# Mutating a minibinder against a DUF559 protein

The target is a DUF559 domain-containing protein from Betaproteobacteria.

Target sequence: MQRISPQSRNFSRQLRSKMTDAESHLWRRLRGRQIDGLKFRRQHPVGKFILDFACIEVKLAIEVHGGQHGELLTSDRTRTEWLEQQGWKILRFWNNEVLQNTGDVVEQIHRTITVSLNLNTPSP

Starting minibinder: NLAELLYQYFKDNADDDDEDKKVLKFLKEVMKNDGGKLTEKDFEEVYKKFPKDTAEIFKEFYLLQ

Predicted structure:
Amino acid sequence: MQRISPQSRNFSRQLRSKMTDAESHLWRRLRGRQIDGLKFRRQHPVGKFILDFACIEVKLAIEVHGGQHGELLTSDRTRTEWLEQQGWKILRFWNNEVLQNTGDVVEQIHRTITVSLNLNTPSP
Amino acid sequence: NLAELLYQYFKDNADDDDEDKKVLKFLKEVMKNDGGKLTEKDFEEVYKKFPKDTAEIFKEFYLLQ
């Protein structure tokens, strides 16, 4: 094993982790440039954080969470604030939303991309 | 090393994408010729040759070092 920094070693471990069922379900709708020809990436690093899914071209992050209670830890708020300062838009979905309402999830992602593309259009 | 981490990322994310295949080919040459060390000239080539999202990925992985 080569000389790898602690952060790089942690990232390598994350790459080997299996996706959850919900993550796999959503990836089948994101892969292959299916949404407006945009490339989505899995397990994308931004700073010290690793995004479940990312479209770098429009800086859209998608995160899939277990549980329903919606309670956000302080670290989640700090993570969100930092990523937003870097220009990322963040969408979060619960596992059951992804599994049970996939069409609505994909539609929301598509609408969010559309808004982002309009904001990047030269104007007023 | 950095080139090996990038290769694994693009391999896992390639999904038969033509642009990612080109990146994988580039990284194979780096690993073959330079032992996986990305030089400043390699980064300059990335910024010139590949799409902006690819360059951003290389930047993010460099920052992991």
């Amino acid at each position: 094993m080569q000389r790898i920094s602690p952060q790089s070693r942690n990232f390598s471990r994350q790459l080997r982790s299996k996706m959850t069922d919900a993550e796999s379900h959503l990836w089948r709708r994101l892969r292959g440039r299916q949404i407006d020809g945009l490339k989505f990436r899995r397990q994308h690093p931004v700073g010290k954080f690793i995004l479940d899914f990312a479209c770098i071209e429009v800086k859209l992050a998608i995160e899939v969470h277990g549980g329903q209670h919606g309670e956000l830890l302080t670290s989640d708020r700090t993570r969100t604030e930092w990523l937003e300062q870097q220009g990322w838009k963040i969408l979060r979905f619960w596992n059951n939303e992804v599994l049970q309402n996939t069409g609505d999830v994909v539609e929301q992602i598509h609408r969010t991309i559309t808004v982002s593309l309009n904001l990047n259009t030269p104007s007023p | 090393n950095l080139a090996e981490l990038l290769y694994q990322y693009f391999k896992d994310n390639a999904d038969d994408d033509d642009e990612d295949k080109k990146v994988l080919k580039f990284l194979k040459e780096v690993m073959k010729n330079d032992g996986g060390k990305l030089t400043e000239k390699d980064f300059e080539e990335v910024y010139k040759k590949f799409p902006k999202d690819t360059a951003e990925i290389f930047k993010e992985f460099y920052l992991l070092q």

All structures here are computed, and every statement about binding is a prediction from those models, not a measurement.

## Design 1: Q8L, L38I, D53E, E60Q

With Q8L, L38I, D53E and E60Q, computed binding goes down relative to the starting minibinder, which remains the current lead. In the binder's first helix, Leu8 keeps its contact with target Leu15 and adds Arg16. In the fourth helix, Glu53 preserves a salt bridge to target Arg41, while Gln60 still hydrogen-bonds to the target's Gly47 backbone but leaves Pro45. Binder position 38 is away from the interface. These modest shifts reveal no clear culprit.

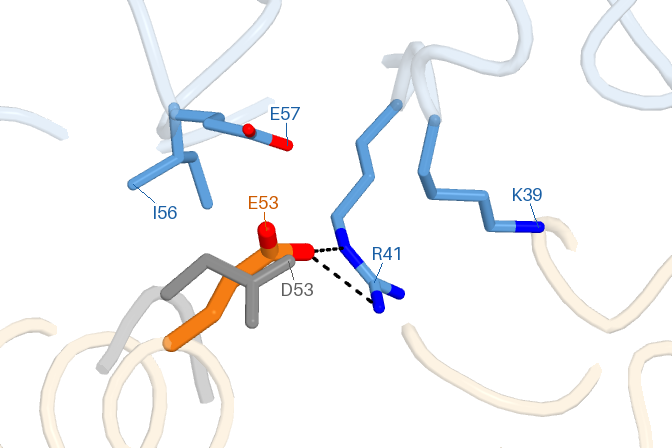
D53E near Lys39, Arg41, Ile56 and Glu57, with the old side chain in gray, the new one in orange and target residues in blue. Throughout, dashed lines are the polar contacts of just the one model drawn; the text follows the consensus of the predictions, so the two can differ.

## Design 2: L5Y, Y9D

The pair L5Y and Y9D is predicted to bind much more weakly. The binder's Tyr5 gains contact with target Ser12 and Leu15, but Tyr9 had been lying against target Arg41 and hydrogen-bonding to His44. Its replacement, Asp9, forms a salt bridge to Arg41, while binder Asp20 and Asp53 lose theirs. The new acid may simply displace existing partners, at the cost of an aromatic ring.

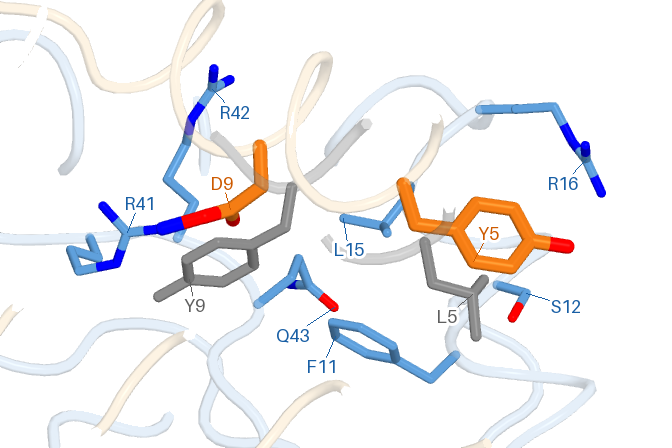
L5Y and Y9D with target residues including Ser12, Leu15 and Arg41.

## Design 3: E4D, E56Y, E60L, L64A

Computed binding falls sharply with E4D, E56Y, E60L and L64A. Binder position 4 makes no lasting contact either way, but the fourth helix gives up a good deal. Tyr56 loses touch with target Ile56, Leu60 cannot hydrogen-bond to Gly47, and Ala64 retains Phe11 but drops the backbone hydrogen bond to Ser5. The binder's Asp53 also lets go of Arg41, so the cost is probably spread along this helix.

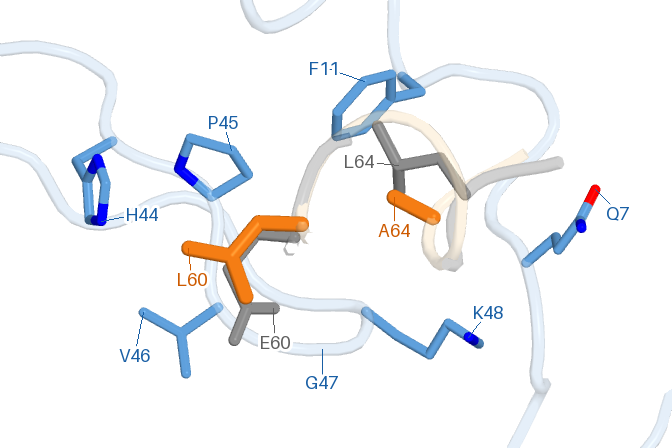
E60L and L64A beside target Phe11, His44, Pro45 and Gly47.

## Design 4: D15W, E60L

Combining D15W with E60L lowers computed binding. Asp15, in a binder loop, had a salt bridge to target Arg31 and a hydrogen bond to the Gly32 backbone, whereas tryptophan only grazes Arg31. Binder Leu60 stays against target Pro45 but forfeits the bond to Gly47. Both mutations trade an acid for a hydrophobic group where the target offers polar partners, a likely reason for the drop.

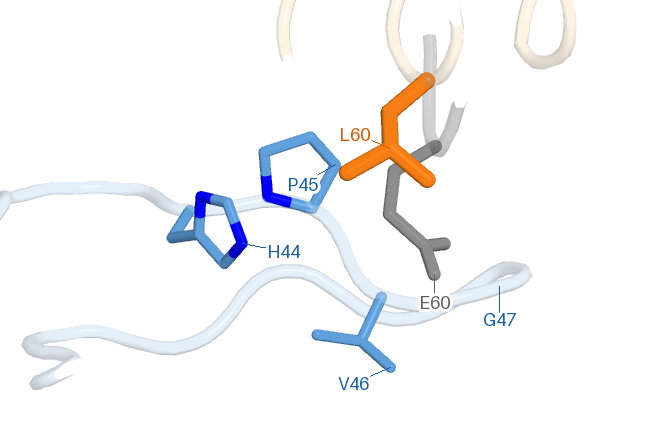
E60L next to target His44, Pro45, Val46 and Gly47.

## Design 5: L5V, Y9F, D17V, T54A

A design carrying L5V, Y9F, D17V and T54A is predicted to bind more weakly. Binder Phe9 rests against target Arg41 and His44, but lacks the hydroxyl for a hydrogen bond to His44. In the loop, Val17 gives up a salt bridge to target Arg33. Val5 picks up target Phe11, and Ala54 loses a faint touch on Arg41. The missing polar interactions may outweigh the new contacts.

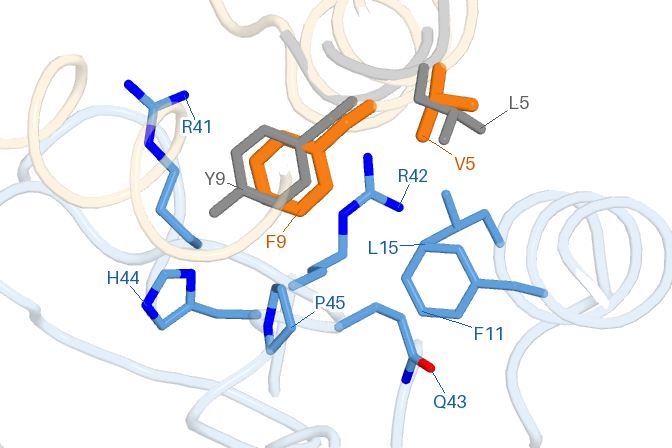
L5V and Y9F facing target residues including Phe11, Arg41 and His44.

## Design 6: D12M, D53E

With D12M and D53E, computed binding goes up, and this design becomes the current lead. Binder Asp12 offered just a backbone hydrogen bond to target Arg42. Met12 keeps that bond and lays its flexible, nonpolar side chain against Leu15, Arg42 and Gln43. Binder Glu53 meets target Arg41 and Ile56 just as aspartate did. Methionine therefore looks like the source of the gain, though it is not tested alone.

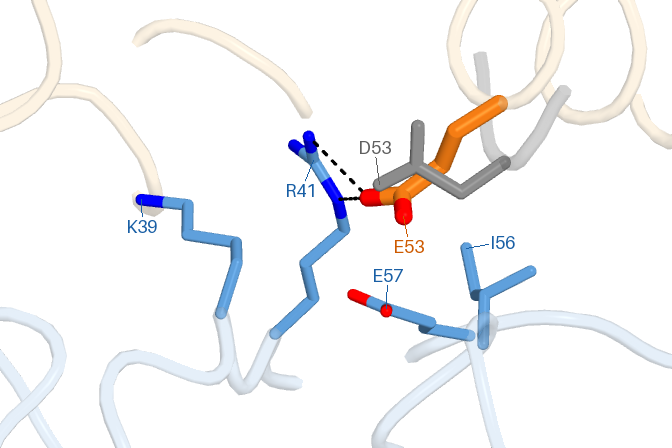
D53E alongside target Lys39, Arg41, Ile56 and Glu57.

## Design 7: D20Q, I57D

Adding D20Q and I57D to the current lead sends computed binding steeply down. Asp20, in the binder's second helix, paired with target Lys39 and Arg41, and neutral glutamine holds neither. Binder Asp57 gains a salt bridge to Arg41 but loses isoleucine's hydrophobic contact with target Ile56. As in design 2, putting a new acid beside Arg41 does not appear to repay what is removed.

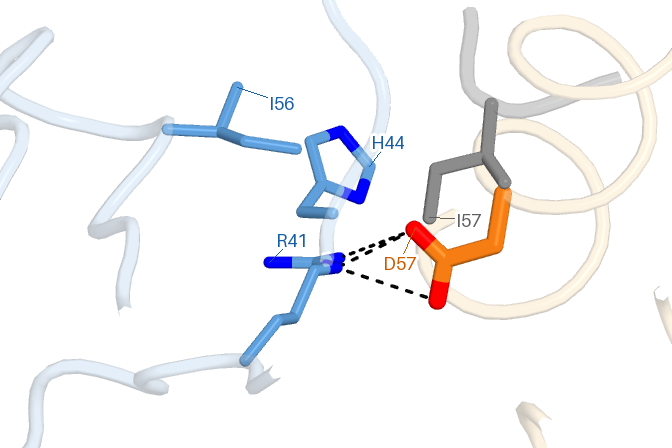
I57D among target Arg41, His44 and Ile56.

## Design 8: I57S, F61Y

The mutations I57S and F61Y give much weaker predicted binding. Small, polar Ser57 only brushes the target's Arg41 and Ile56, where isoleucine fitted snugly. Binder Tyr61 keeps target Pro45 and hydrogen-bonds to the Gln43 backbone, but loses Phe11. Binder Asp20 and Glu53 also lose their salt bridges to Arg41. This face of the fourth helix seems to need its nonpolar side chains.

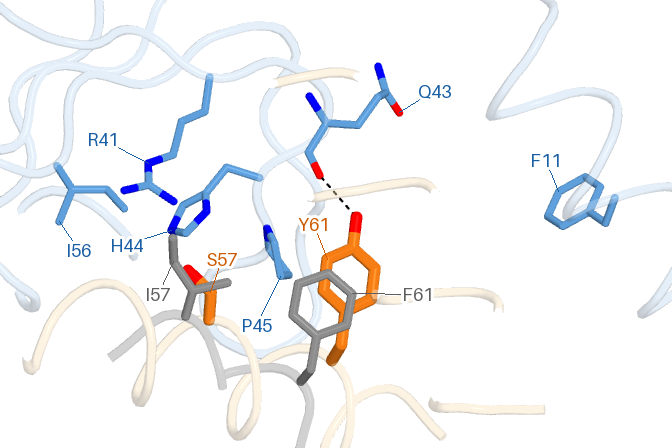
I57S and F61Y with target Phe11, Arg41, Gln43, Pro45 and Ile56.

## Design 9: F10Y, N13D, E60Q, L64I

Computed binding declines with F10Y, N13D, E60Q and L64I. Binder Asn13 hydrogen-bonded to target Lys39 and the Arg42 backbone, as an amide is well suited to do. Asp13 exchanges those bonds for a salt bridge to Arg42 and contact with Trp27. Gln60 loses the bond to target Gly47, Ile64 loses Pro45, and position 10 remains peripheral. Any of these losses could contribute.

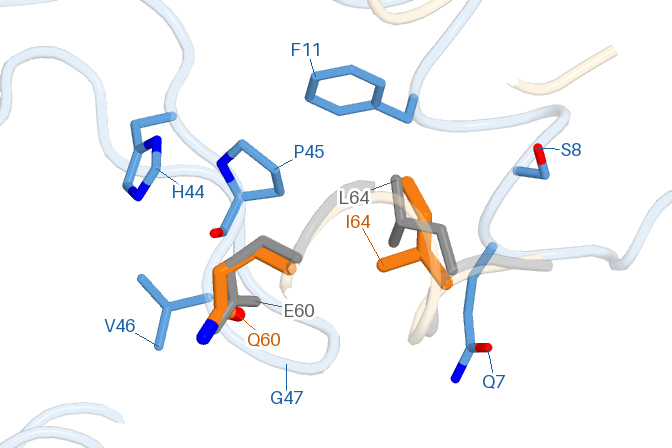
E60Q and L64I near target Phe11, Pro45 and Gly47.

## Design 10: D15E, L24I, E45K, L64M

Together, D15E, L24I, E45K and L64M are predicted to bind more tightly, and all are carried into the new current lead. In the previous lead, binder Asp15 only skimmed target Arg31. Glutamate, one carbon longer, makes a salt bridge to it and hydrogen-bonds to Trp27 and the Gly32 backbone. Binder Met64 keeps leucine's contacts with target Ser5, Phe11 and Pro45, and adds Gln7 and Ser8. Binder positions 24 and 45 lie off the interface, so extra reach at 15 and 64 is the likeliest explanation, with the shares unknown.

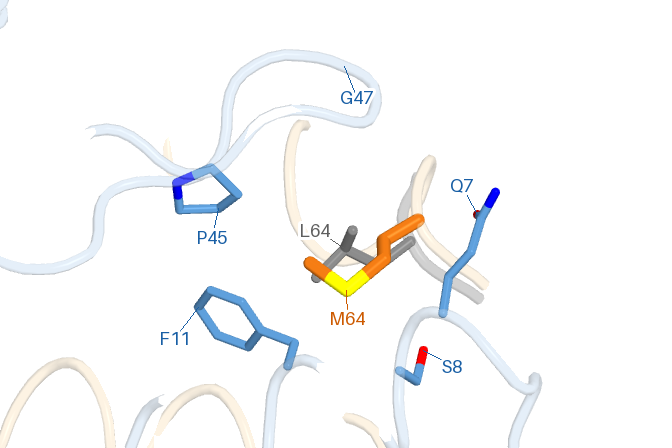
L64M beside target Gln7, Ser8, Phe11 and Pro45.

## Design 11: K21L, K37V

K21L and K37V leave computed binding essentially unchanged, and neither is kept. These binder positions, in the second helix and a loop, make no persistent contact with the target before or after, which fits the flat result.

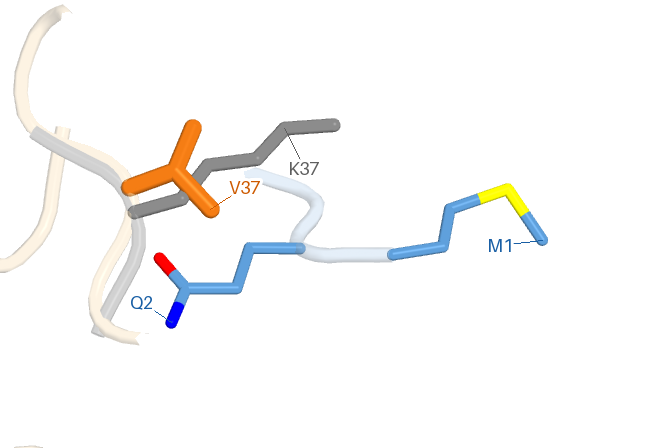
K37V with target Met1 and Gln2.

## Design 12: N1A, E15M

With N1A and E15M, the binder is predicted to bind more weakly. Its first residue stays clear of the target, which points toward position 15. Methionine has a reach similar to glutamate's but no charge, and the links to target Trp27, Arg31 and Gly32 dwindle to a light touch on Arg31. Neighboring binder Asp16 takes over the salt bridge, apparently without making up the difference.

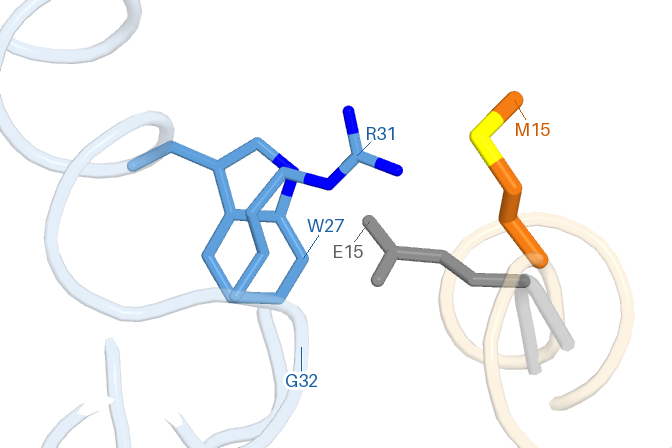
E15M facing target Trp27, Arg31 and Gly32.

## Design 13: K37L, I57V

Computed binding goes down with K37L and I57V. Binder position 37 again sits away from the target. Valine is just one carbon smaller than isoleucine, yet at position 57 it hardly reaches target Arg41 and Ile56. That looser fit is the probable cause, suggesting that size matters here as well as hydrophobicity.

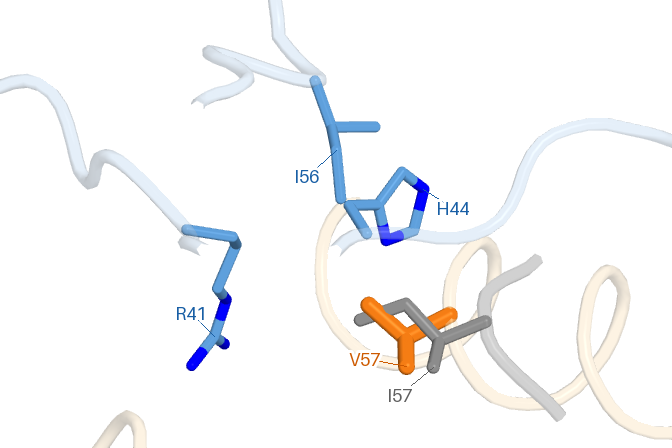
I57V by target Arg41, His44 and Ile56.

## Design 14: D17A, I57V

Pairing D17A with I57V also weakens predicted binding. Binder Val57 shows the same loose fit, and Ala17 cannot maintain the salt bridge to target Arg33. Binder Glu15 loses its own to Arg31, and Glu53 sits near the like-charged target Glu57. Since I57V is present again, the separate cost of D17A is unclear.

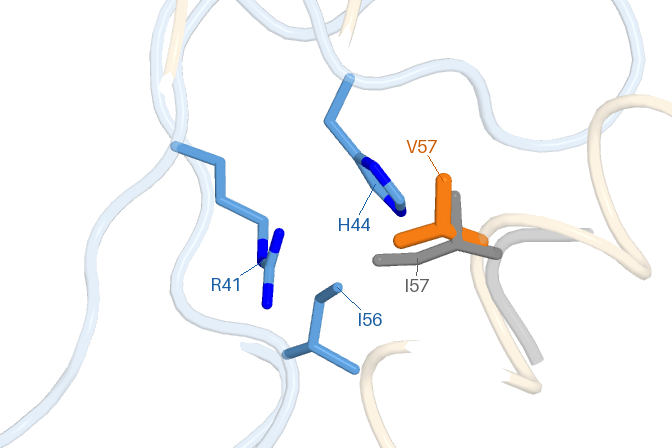
I57V with target Arg41, His44 and Ile56.

## Design 15: L5M, A14L, D20S, F61A

The set L5M, A14L, D20S and F61A brings computed binding down. Binder Met5 shifts from target Ser8 and Ser12 to Phe11 and Leu15, while the other mutated positions disengage. Leu14 loses the backbone hydrogen bond to target Lys39, Ser20 the salt bridges to Lys39 and Arg41, and Ala61 the ring that covered Phe11 and Pro45. The blame cannot be divided among them.

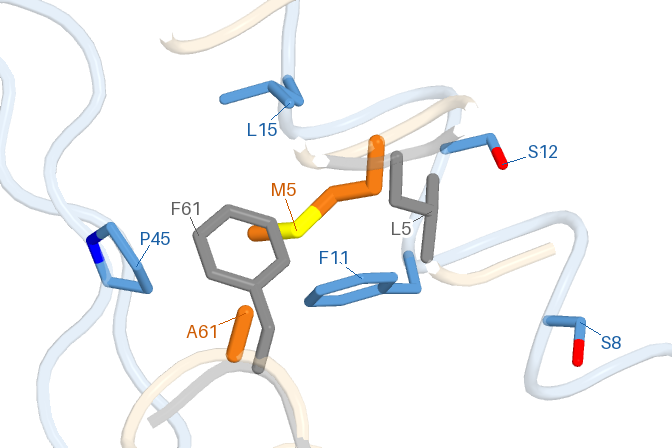
L5M and F61A near target Ser8, Phe11, Ser12, Leu15 and Pro45.

## Design 16: L5A, A14I, E15S, D20E

With L5A, A14I, E15S and D20E, predicted binding is far weaker. Binder Ala5 retreats from target Ser8 and Ser12, and Ser15 abandons Trp27, Arg31 and Gly32. Glu20 holds target Lys39 but not Arg41, so a longer acid does not always gain contacts. Ile14, like leucine before it, loses the backbone bond to Lys39, hinting that bulk there disturbs the main chain.

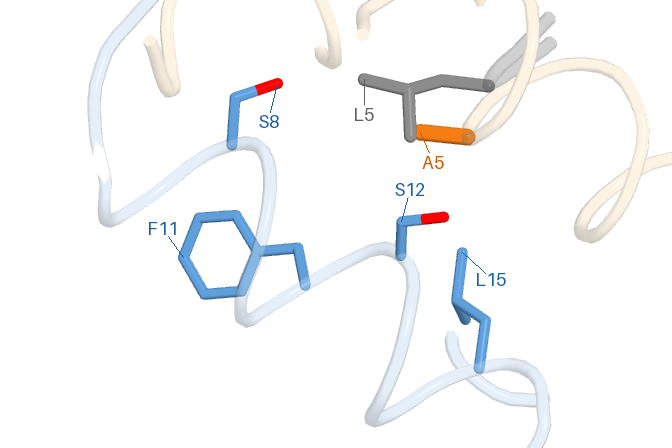
L5A opposite target Ser8, Phe11, Ser12 and Leu15.

## The final design

The best overall is design 10, which carries D12M, D15E, L24I, E45K, D53E and L64M. It is predicted to bind more tightly than the start, with a confidently modeled interface.

Final sequence: NLAELLYQYFKMNAEDDDEDKKVIKFLKEVMKNDGGKLTEKDFEKVYKKFPKETAEIFKEFYLMQ

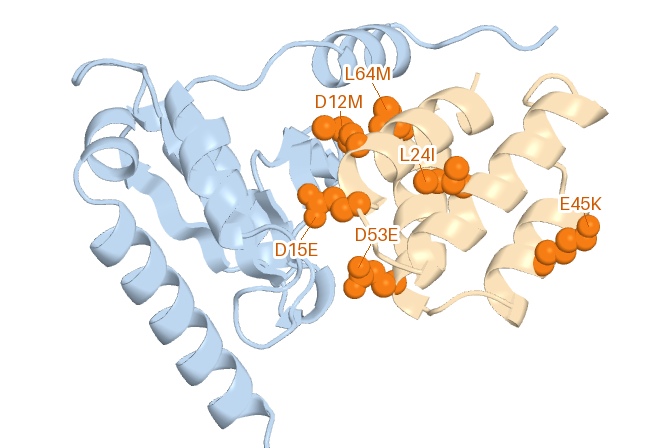
The whole final complex, with the target in pale blue, the binder in pale orange and side chains that differ from the start as orange spheres.

## What this target wants

The predictions favor acids facing the target's basic residues: binder Glu15 at Arg31, Asp17 at Arg33, Asp20 at Lys39 and Arg41, and an acid at position 53, also at Arg41. They also favor well-fitted nonpolar side chains: binder Met12 against target Leu15, Ile57 against Arg41 and Ile56, and Phe61 and Met64 over Phe11 and Pro45. Binder Tyr9, Asn13, Ala14 and Glu60 supply hydrogen bonds worth preserving.

The models argue against extra acids at binder positions 9 and 57, smaller side chains at 57, bulk at 14, and removing the charge from 15, 17, 20 or 60. Because the mutations always come in groups, these preferences are inferences, best supported for Glu15 and Ile57.